The target is the ECF RNA polymerase sigma factor SigE.

Target sequence: MPLDAEDISRLYADHARGVLRFCARRTFDAETAVDLVAEVFALAFEQRRTFRGSVEAERVGWLYGIARNVVGTHHRRGDVHRRAVARLGVERRELRPEEFERIEELAGLAELRARVAAAMTTLPADQREAVRLRVVDELDYPEVAQRTGVSEQTVRARVSRGLRALERQLDTGPPSTGAGRA

Starting minibinder: GKEEVRKRLRSILDAARATNGNATYSEVSSFLAQAQSIYNSGKAKGELTDESDDLYDDIIAYVIHNVLFDKQ

Computed backbone of the complex, before any changes:
Amino acid sequence: MPLDAEDISRLYADHARGVLRFCARRTFDAETAVDLVAEVFALAFEQRRTFRGSVEAERVGWLYGIARNVVGTHHRRGDVHRRAVARLGVERRELRPEEFERIEELAGLAELRARVAAAMTTLPADQREAVRLRVVDELDYPEVAQRTGVSEQTVRARVSRGLRALERQLDTGPPSTGAGRA
Amino acid sequence: GKEEVRKRLRSILDAARATNGNATYSEVSSFLAQAQSIYNSGKAKGELTDESDDLYDDIIAYVIHNVLFDKQ
């Protein structure tokens, strides 16, 4: 089934972040990755009438096929945004498979760390302190209780509530619900 | 049942601890995703216990520690 412009807009809303991660993993340069995402969705729009599938998984597979081609073309041209990298004293080189995996890890970790750090600042002070002592300082519950002057039972409750609040920021599902979907 | 949920969460926590702080982001994400699936299924079936809750909290703590302490 051919796709219309609204279908492409929905693919963008649902998948642009995943495509960005895909491109970032393969380019070592966030500005380049953003430019490649724009190219991916421009090509998806241009080629939308050639799509032959009917289910969401086929649409997503088609989108990532375009993304692979865009990244591959970029690599074959040897064209990287070296101006920013070279001026920062970092030089990009040809990628080995293990280096691709490392970039994927770094991109995913940086995003997750930012979300966790932000969530830590929103915790009630007692929960934030208990989580910091338990998780960051790696103290066991008796030691946290001693330092905070409350019972171990109270420490466990504070840690559990804090961890569950932070866990909600660790979800990798669609980020679309910050404003609510109702 | 309840014993199966506890054993599966224990297994995940043990595997996470066996990485000795050297888990990759991909491994950390996998531990969390597996634990979330087990815990949420157990919650829906009424199969959680206090120990299951404690094990799940320890898995979350492991993930958060690894997220906050970048070894790069």
């Amino acid at each position: 089934m051919p796709l219309d412009a609204e279908d492409i807009s929905r693919l963008y809303a649902d998948h642009a972040r995943g495509v960005l991660r895909f491109c970032a993993r393969r380019t070592f340069d966030a500005e380049t990755a953003v430019d490649l995402v724009a190219e991916v969705f421009a090509l998806a729009f241009e080629q939308r009438r050639t799509f032959r599938g009917s289910v969401e998984a086929e649409r997503v597979g088609w989108l990532y096929g375009i993304a692979r081609n865009v990244v591959g073309t970029h690599h074959r041209r040897g064209d990287v945004h070296r101006r920013a990298v070279a001026r920062l004293g970092v030089e990009r080189r040809e990628l080995r498979p293990e280096e691709f995996e490392r970039i994927e890890e770094l991109a995913g970790l940086a995003e997750l760390r930012a979300r966790v750090a932000a969530a830590m600042t929103t915790l009630p002070a007692d929960q934030r302190e208990a989580v910091r002592l338990r998780v960051v300082d790696e103290l066991d519950y008796p030691e946290v209780a001693q330092r905070t002057g409350v019972s171990e039972q109270t420490v466990r409750a504070r840690v559990s509530r804090g961890l569950r609040a932070l866990e909600r920021q660790l979800d990798t599902g669609p980020p679309s619900t910050g404003a609510g979907r109702a | 049942g309840k014993e199966e949920v506890r054993k599966r969460l224990r297994s995940i926590l043990d595997a996470a601890r066996a990485t000795n702080g050297n888990a990759t982001y991909s491994e950390v994400s996998s531990f969390l995703a597996q634990a979330q699936s087990i815990y949420n299924s157990g919650k829906a079936k009424g199969e959680l216990t206090d120990e299951s809750d404690d094990l799940y909290d320890d898995i979350i703590a492991y993930v958060i520690h690894n997220v906050l302490f970048d070894k790069q």

All structures and binding outcomes here are computed predictions, and none has been checked by experiment.

## Round 1: Ile64Arg and Leu68Val

Both positions lie in the binder's third helix, where Ile64 rests against target Val135 and Leu166, and Leu68 against target Val116. One would expect the Ile64Arg and Leu68Val variant to bind far more weakly than the starting design.

No reliable bound arrangement emerges. Placing a charge among hydrophobic side chains is the likely problem, though shortening Leu68 may contribute. The starting design remains the current lead.

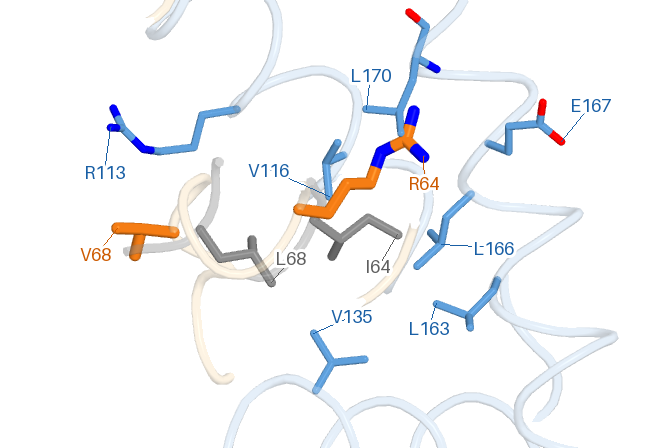
Ile64Arg and Leu68Val laid onto the earlier pose, with old side chains gray, new ones orange, and target residues including Val116, Val135 and Leu166 blue. Each close-up shows one of several predicted models, with close polar atoms joined by dashes; some don't hold up in repeat predictions, and the text doesn't count them.

## Round 2: Thr24Asn and Asp53Tyr

Binder Thr24, in a loop, grazes target Glu105, while Asp53 in helix 3 hydrogen-bonds through its backbone to target Arg164. When Thr24Asn and Asp53Tyr are applied, binding should persist about unchanged.

Asn24 stays just as peripheral, and Tyr53 finds no lasting partner. As the binder shifts, its Asp54 gains a salt bridge to target Arg156 and its Tyr39 loses a hydrogen bond to target Arg164, possibly an even trade. Neither mutation is kept.

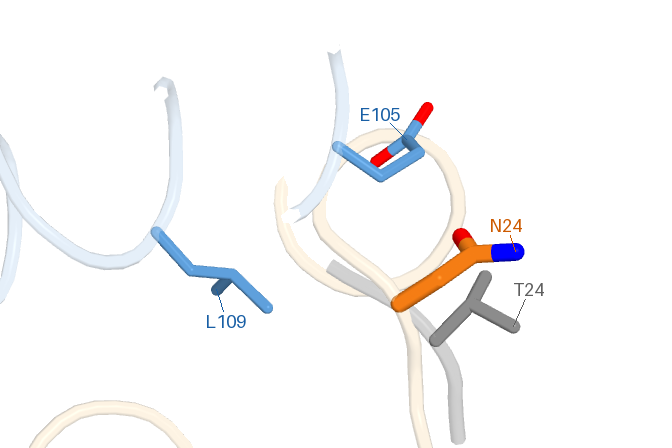
Thr24Asn beside target Glu105 and Leu109.

## Round 3: Ala61Leu and His65Phe

In helix 3, Ala61 touches target Leu163, while His65 hydrogen-bonds to the backbone of target Val135 and leans on Glu138. With Ala61Leu and His65Phe in place, predicted binding falls.

Leu61 reaches target Arg134, Val135 and Leu163, but Phe65 meets Val135 without a hydrogen bond. The binder also moves, costing its Tyr25, Ile64 and Val67 contacts. The added bulk or the missing polar bond could be responsible, and the pair is dropped.

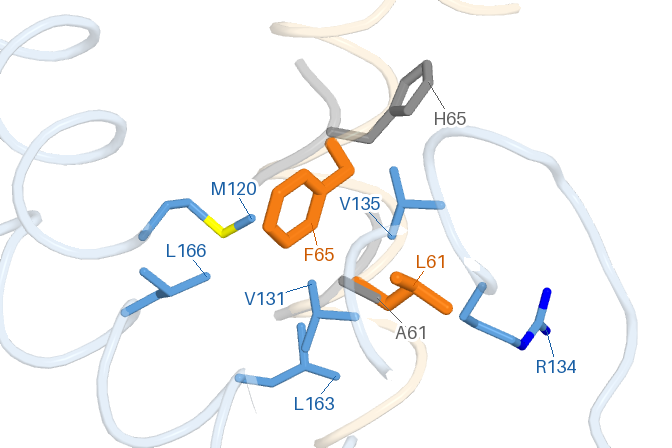
Ala61Leu and His65Phe near target Arg134, Val135 and Leu163, with the old binder laid onto the new pose.

## Round 4: Ser29Lys and Asp70Ser

Ser29 in helix 2 has no consistent target contact, and the binder's loop residue Asp70 only brushes target Arg113. With Ser29Lys and Asp70Ser in place, the target is predicted to be engaged better than by the current lead.

The pose shifts, leaving Lys29 lightly against target Pro174 and Ser70 lightly against target Leu109 and Arg113. Such faint contacts do not explain the gain. This variant becomes the current lead.

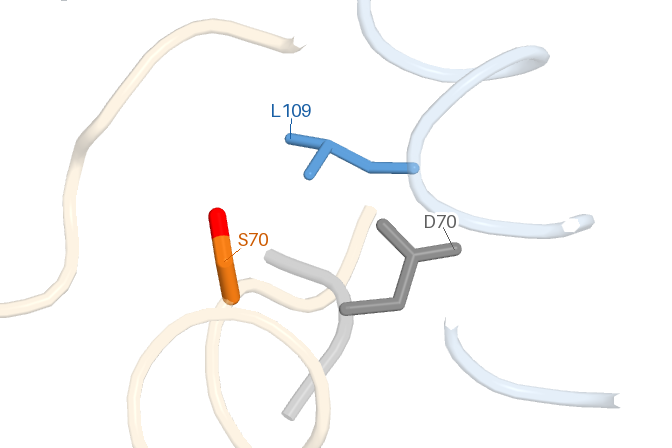
Asp70Ser near target Leu109, with the old binder laid onto the new pose.

## Round 5: Gln36Arg and Asp57Asn

Gln36 in helix 2 hydrogen-bonds to target Glu167 and Asp171. Asp57 in helix 3 hydrogen-bonds to target Ser160 and forms a salt bridge with Arg164. Carrying Gln36Arg and Asp57Asn, the modelled complex appears about as stable as that of the current lead.

Arg36 pairs with target Glu167, and Asn57 hydrogen-bonds to both of the aspartate's partners. A salt bridge gained may offset the one lost. The lead is unchanged.

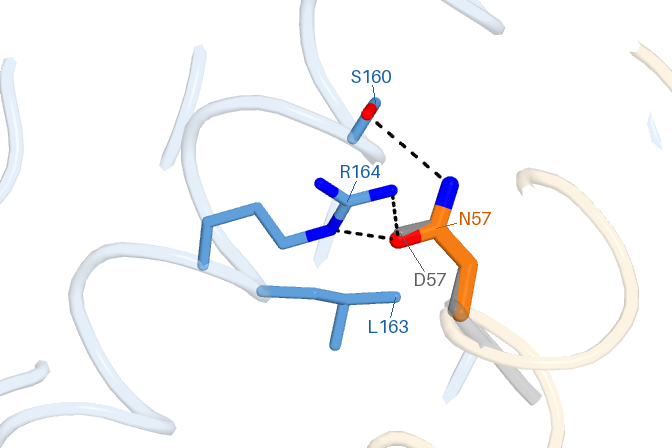
Asp57Asn with target Ser160, Leu163 and Arg164.

## Round 6: Ala18Thr and Val67Tyr

Ala18 in helix 1 lies off the interface, whereas Val67 in helix 3 nestles against target Leu112 and Arg113. In the prediction, the Ala18Thr and Val67Tyr change seems to hurt.

Thr18 remains unengaged, and Tyr67 only skims target Arg25 and Arg113. The binder shifts and loses polar links from its Ser26 to target Glu105 and its Asp58 to target Arg134. The ring is probably too large for this site, and the pair is discarded.

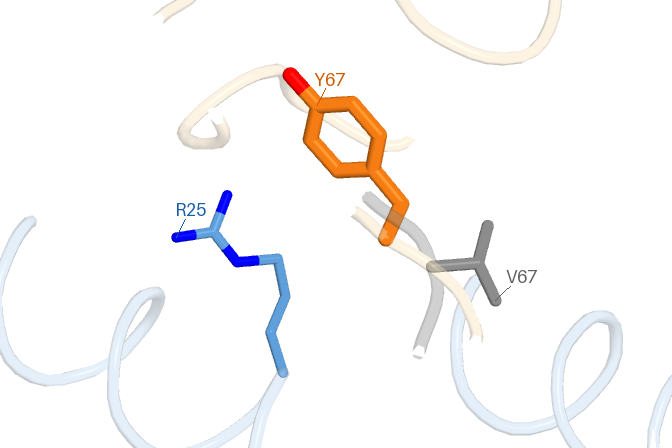
Val67Tyr near target Arg25, with the old binder laid onto the new pose.

## Round 7: Ala18Ser and His65Glu

Binder Ala18 has no steady partner, and His65 lies against target Glu138. One would expect the Ala18Ser and His65Glu variant to bind more weakly than the current lead.

Ser18 adds no contact, while Glu65 brings a negative charge close to that of target Glu138. Repulsion between the carboxylates is the likely cause, and the lead stands.

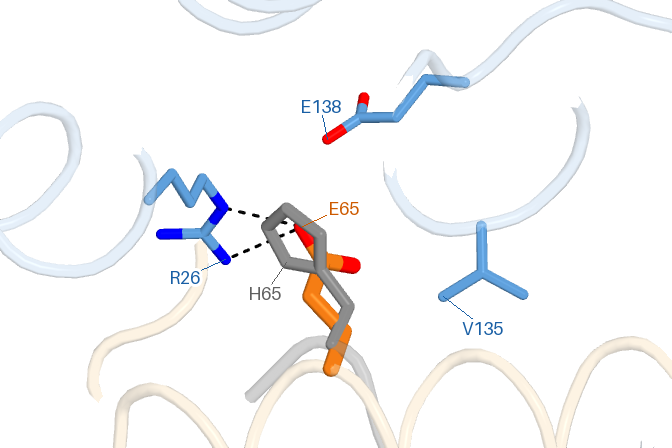
His65Glu near target Arg26, Val135 and Glu138, with the old binder laid onto the new pose.

## Round 8: Tyr56His and Val67Glu

Tyr56 in helix 3 lies across target Arg164 and Glu167, hydrogen-bonding to the latter, and Val67 contacts target Leu112 and Arg113. When Tyr56His and Val67Glu are applied, contact with the target should weaken sharply.

His56 keeps the hydrogen bond, and Glu67 forms a salt bridge with target Arg25. However, binder Leu32, Gln36 and Asp58 lose interactions in the altered pose. A charge beside target Leu112 may cost more than the new bridge repays, although the smaller ring at 56 could share the blame. Both mutations are rejected.

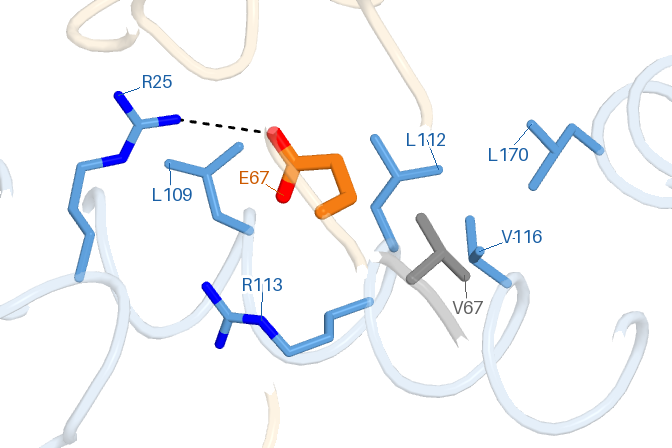
Val67Glu among target Arg25, Leu112, Arg113 and Val116.

## Round 9: Arg10Met and Asn20Thr

Neither Arg10 in the binder's first helix nor Asn20 in the following loop holds on to the target. With Arg10Met and Asn20Thr in place, computed binding stays about level.

The pose moves, but the replacements are equally unengaged, which probably explains the tolerance. Neither is carried forward.

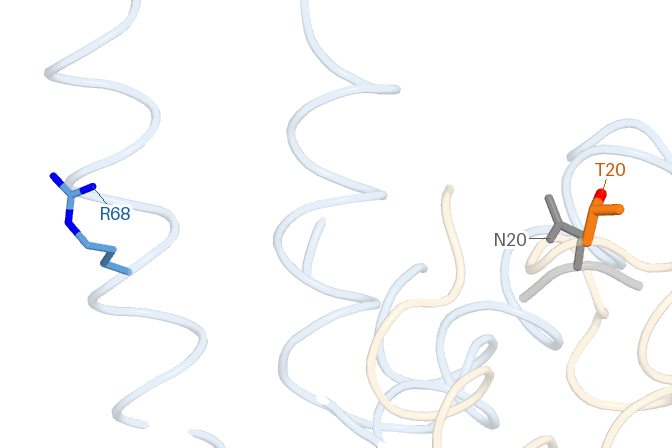
Asn20Thr with target Arg68.

## Round 10: Asp14Thr and Ile60Ala

Asp14 in helix 1 makes no lasting contact, while Ile60 in helix 3 sits against target Leu163 and Glu167. With Asp14Thr and Ile60Ala in place, the target is predicted to be engaged about as well as by the current lead.

Thr14 stays off the interface, and Ala60 retains only target Leu163. Binder Tyr39 also slips off target Arg164. A large side chain at 60 seems dispensable, but the lead stays as it is.

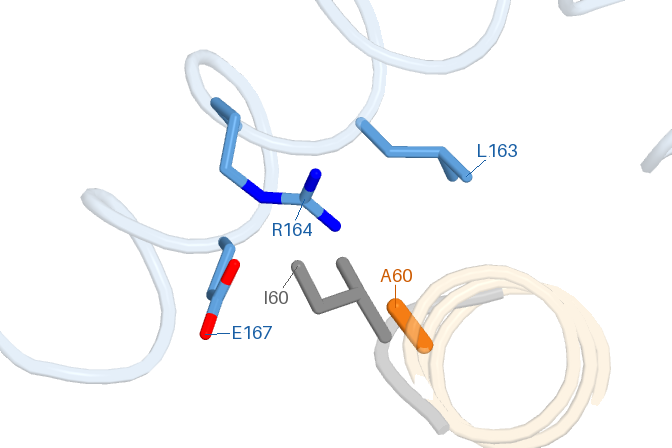
Ile60Ala with target Leu163, Arg164 and Glu167.

## Round 11: Tyr25Lys and His65Phe

Tyr25 in helix 2 spreads over target Glu105, Gly108, Leu109, Leu112 and Pro174, and its backbone hydrogen-bonds to Glu105. Binder His65 touches target Glu138. Carrying Tyr25Lys and His65Phe, the modelled complex appears far less stable than that of the current lead.

Lys25 scarcely reaches the two leucines, Phe65 only grazes target Val135, and binder Ser26 loses its hydrogen bond to target Glu105. Losing the tyrosine's broad surface probably matters, though Phe65 may add to the damage. The pair is dropped.

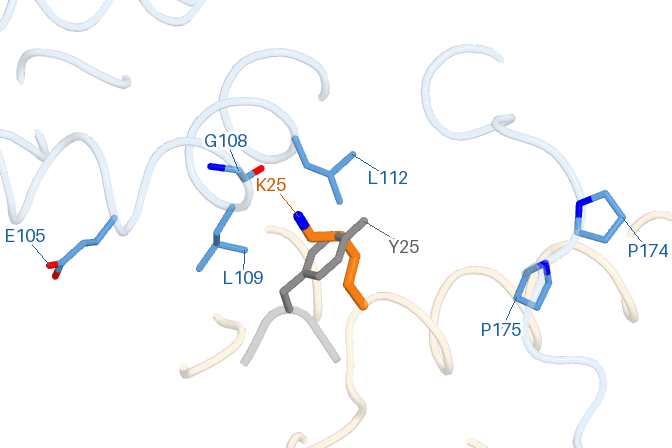
Tyr25Lys with target Glu105, Leu109, Leu112 and Pro174.

## Round 12: Tyr25Val and Asp57Ser

Binder Tyr25 covers the patch around target Leu109, and Asp57 bonds to target Ser160 and Arg164. The Tyr25Val and Asp57Ser change seems to hurt predicted binding.

Val25 keeps the backbone hydrogen bond but covers only target Glu105 and Leu109. Ser57 hardly reaches its neighbours on the target, and binder Ser26 again loses its hydrogen bond. Both replacements are plausibly too short, and neither is kept.

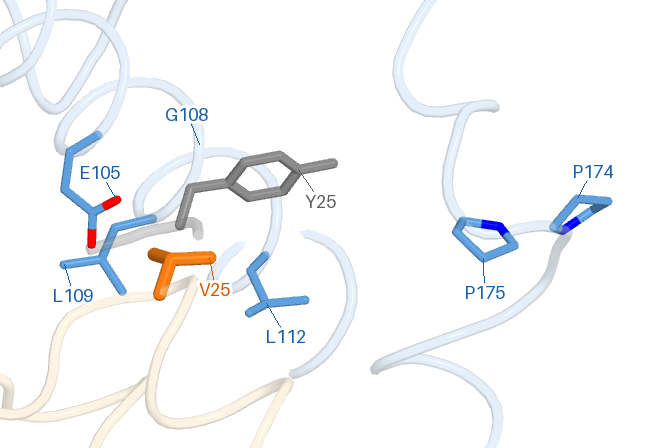
Tyr25Val with target Glu105, Gly108, Leu109 and Leu112.

## Round 13: Asp57Glu and Gln72Glu

Binder Asp57 links target Ser160 and Arg164, while the binder's terminal Gln72 just brushes target Arg113. One would expect the Asp57Glu and Gln72Glu variant to bind more weakly than the current lead.

Glu57 preserves both the hydrogen bond and the salt bridge, and Glu72 adds a bridge to target Arg102. The pose shifts, but the contacts do not account for the decline. The lead is retained.

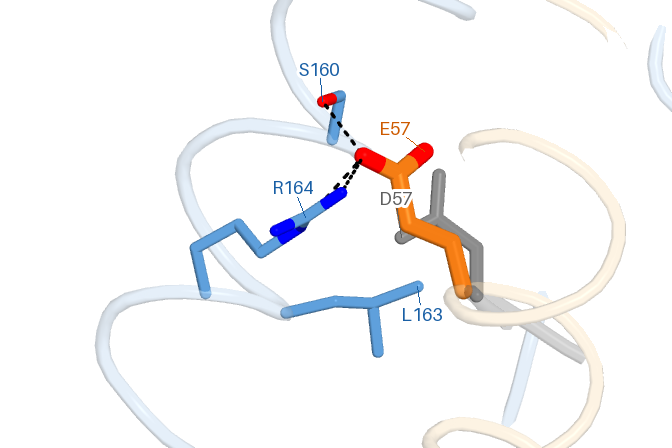
Asp57Glu with target Ser160, Leu163 and Arg164.

## Round 14: Ala18Phe and Lys29His

Binder Ala18 is clear of the interface, and Lys29 lightly touches target Pro174. When Ala18Phe and Lys29His are applied, predicted binding should remain much the same.

Phe18 finds no partner, and His29 settles against target Thr172. That contact may be offset elsewhere, as binder Ser26 loses its bond to target Glu105 and binder Arg17 approaches the like-charged target Arg134. The mutations are not adopted.

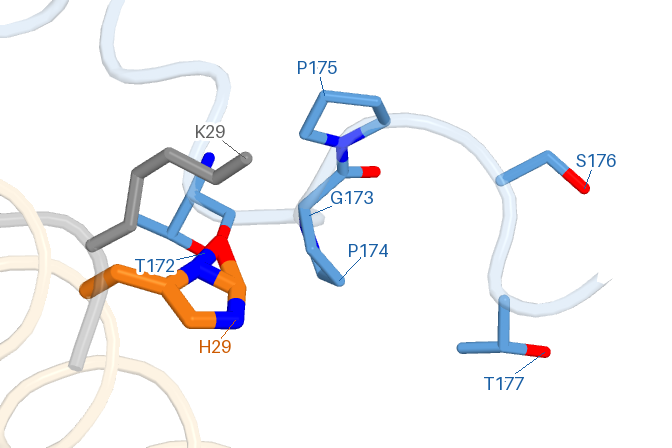
Lys29His beside the target stretch from Thr172 to Thr177.

## Round 15: Ala18Val and Asp57Leu

Binder Ala18 has no contact to lose, whereas Asp57 supplies polar bonds to target Ser160 and Arg164. With Ala18Val and Asp57Leu in place, computed binding falls.

Val18 remains unengaged. Leu57 lies against target Ser160, Leu163 and Arg164 but cannot replace those bonds, and binder Tyr39, Tyr56 and Ala61 lose packing. Given the tolerance of asparagine in round 5, this site probably wants a hydrogen-bonding group. The lead stands.

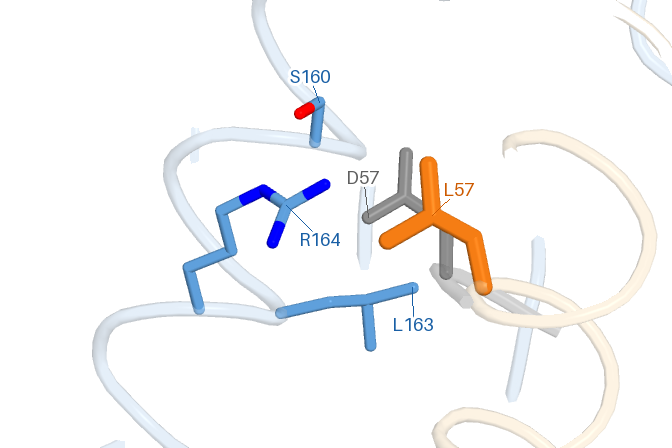
Asp57Leu with target Ser160, Leu163 and Arg164.

## Round 16: Val63Leu and Asn66Arg

In helix 3, Val63 makes only glancing contact with target Leu170, as does Asn66 with target Leu109. With Val63Leu and Asn66Arg in place, the target is expected to be engaged better than by the current lead.

Leu63 still only grazes target Leu170, and Arg66 has no stable partner. The benefit may be indirect: binder Lys29 now hydrogen-bonds to the backbone of target Leu170 and Asp171, and binder Tyr25 reaches target Ser176. Both mutations enter the current lead.

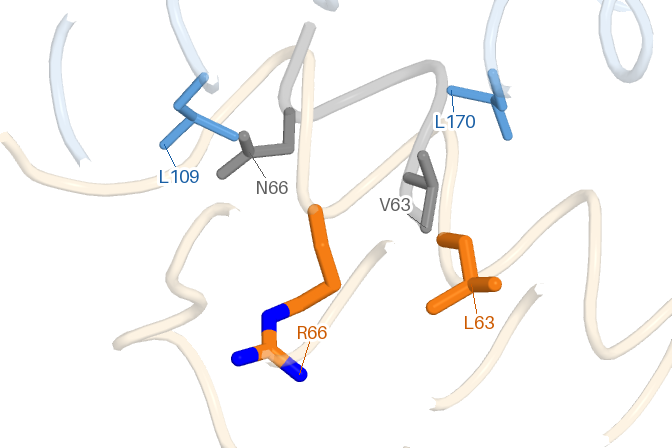
Val63Leu and Asn66Arg with target Leu109 and Leu170.

## Round 17: Ile64Val and Arg66Asn

Binder Ile64 sits among target Val135, Leu166 and Leu170, while Arg66 is unengaged. Carrying Ile64Val and the reversion Arg66Asn, the modelled complex appears more stable than that of the current lead.

Val64 keeps target Val135 and Leu166, and Asn66 makes no steady contact. Binder Leu68 gains target Ala117, although Tyr25 and Tyr39 give up interactions. The smaller hydrophobic residue may let helix 3 seat more comfortably, but its effect is not isolated. This variant becomes the current lead.

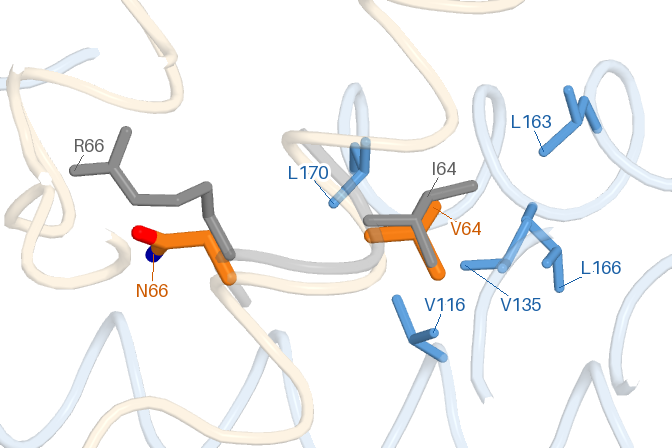
Ile64Val and Arg66Asn with target Val116, Val135, Leu166 and Leu170.

## Round 18: His65Phe and Val67Ile

Binder His65 now touches target Val135 and Glu138, hydrogen-bonding to the latter. Val67 rests on target Leu112 and Arg113, with a backbone hydrogen bond to that arginine. The His65Phe and Val67Ile change seems to hurt the predicted interface.

Ile67 extends its packing to target Val116 and Leu170, but Phe65 loses the histidine's hydrogen bond, and binder Leu68 leaves target Ala117. The extra hydrophobic contact apparently fails to compensate, and the pair is dropped.

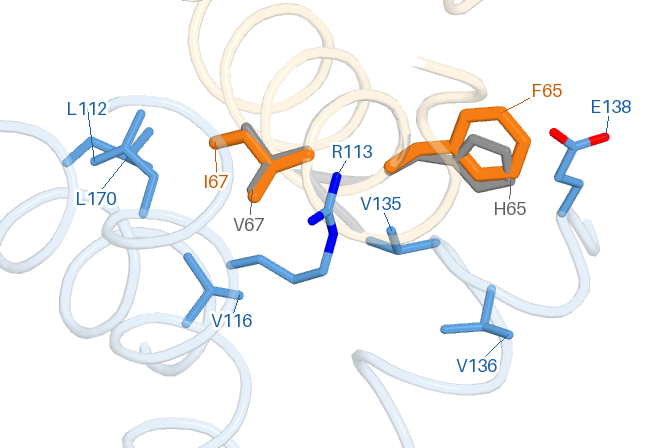
His65Phe and Val67Ile with target Leu112, Arg113, Val116, Val135 and Glu138.

## What SigE wants from a binder

The best design is the round 17 lead, which carries Ser29Lys, Val63Leu, Ile64Val and Asp70Ser. It is predicted to bind far better than the start, with a confidently modelled interface.

Final sequence: GKEEVRKRLRSILDAARATNGNATYSEVKSFLAQAQSIYNSGKAKGELTDESDDLYDDIIAYLVHNVLFSKQ

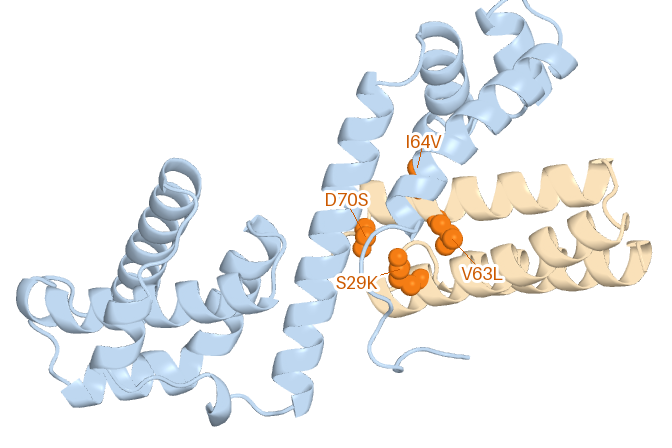
The final complex, with the target pale blue, the binder pale orange, and side chains that differ from the start as orange spheres.

The predictions favor a compact hydrophobic face on binder helix 3: Ala61 on target Leu163, Val64 on target Val135 and Leu166, Val67 on target Leu112 and Arg113, Leu68 on target Val116 and Ala117, and Phe69 on target Val136. Polar residues border it. Binder Asp54, Asp57 and Asp58 pair with target Arg156, Arg164 and Arg134 respectively, while binder Tyr56 and His65 hydrogen-bond to target Glu167 and Glu138.

On helix 2, they favor a broad aromatic residue at 25 over target Leu109 and Leu112, a leucine at 32 against target Leu170, and hydrogen-bonding side chains at 26, 29 and 36. The positions tried in helix 1 make no steady contact, and position 60 appears to tolerate alanine.

Because mutations come in pairs, the warnings are inferences. The predictions argue against charge at binder positions 64 and 67, added bulk at 61 and 67, and removing the ring at 25. Every variant with phenylalanine or glutamate at 65 fares worse, and position 57 seems to prefer a polar side chain of aspartate's length. A new salt bridge or extra packing does not by itself improve predicted binding, so each mutation is best judged by what happens across the whole interface.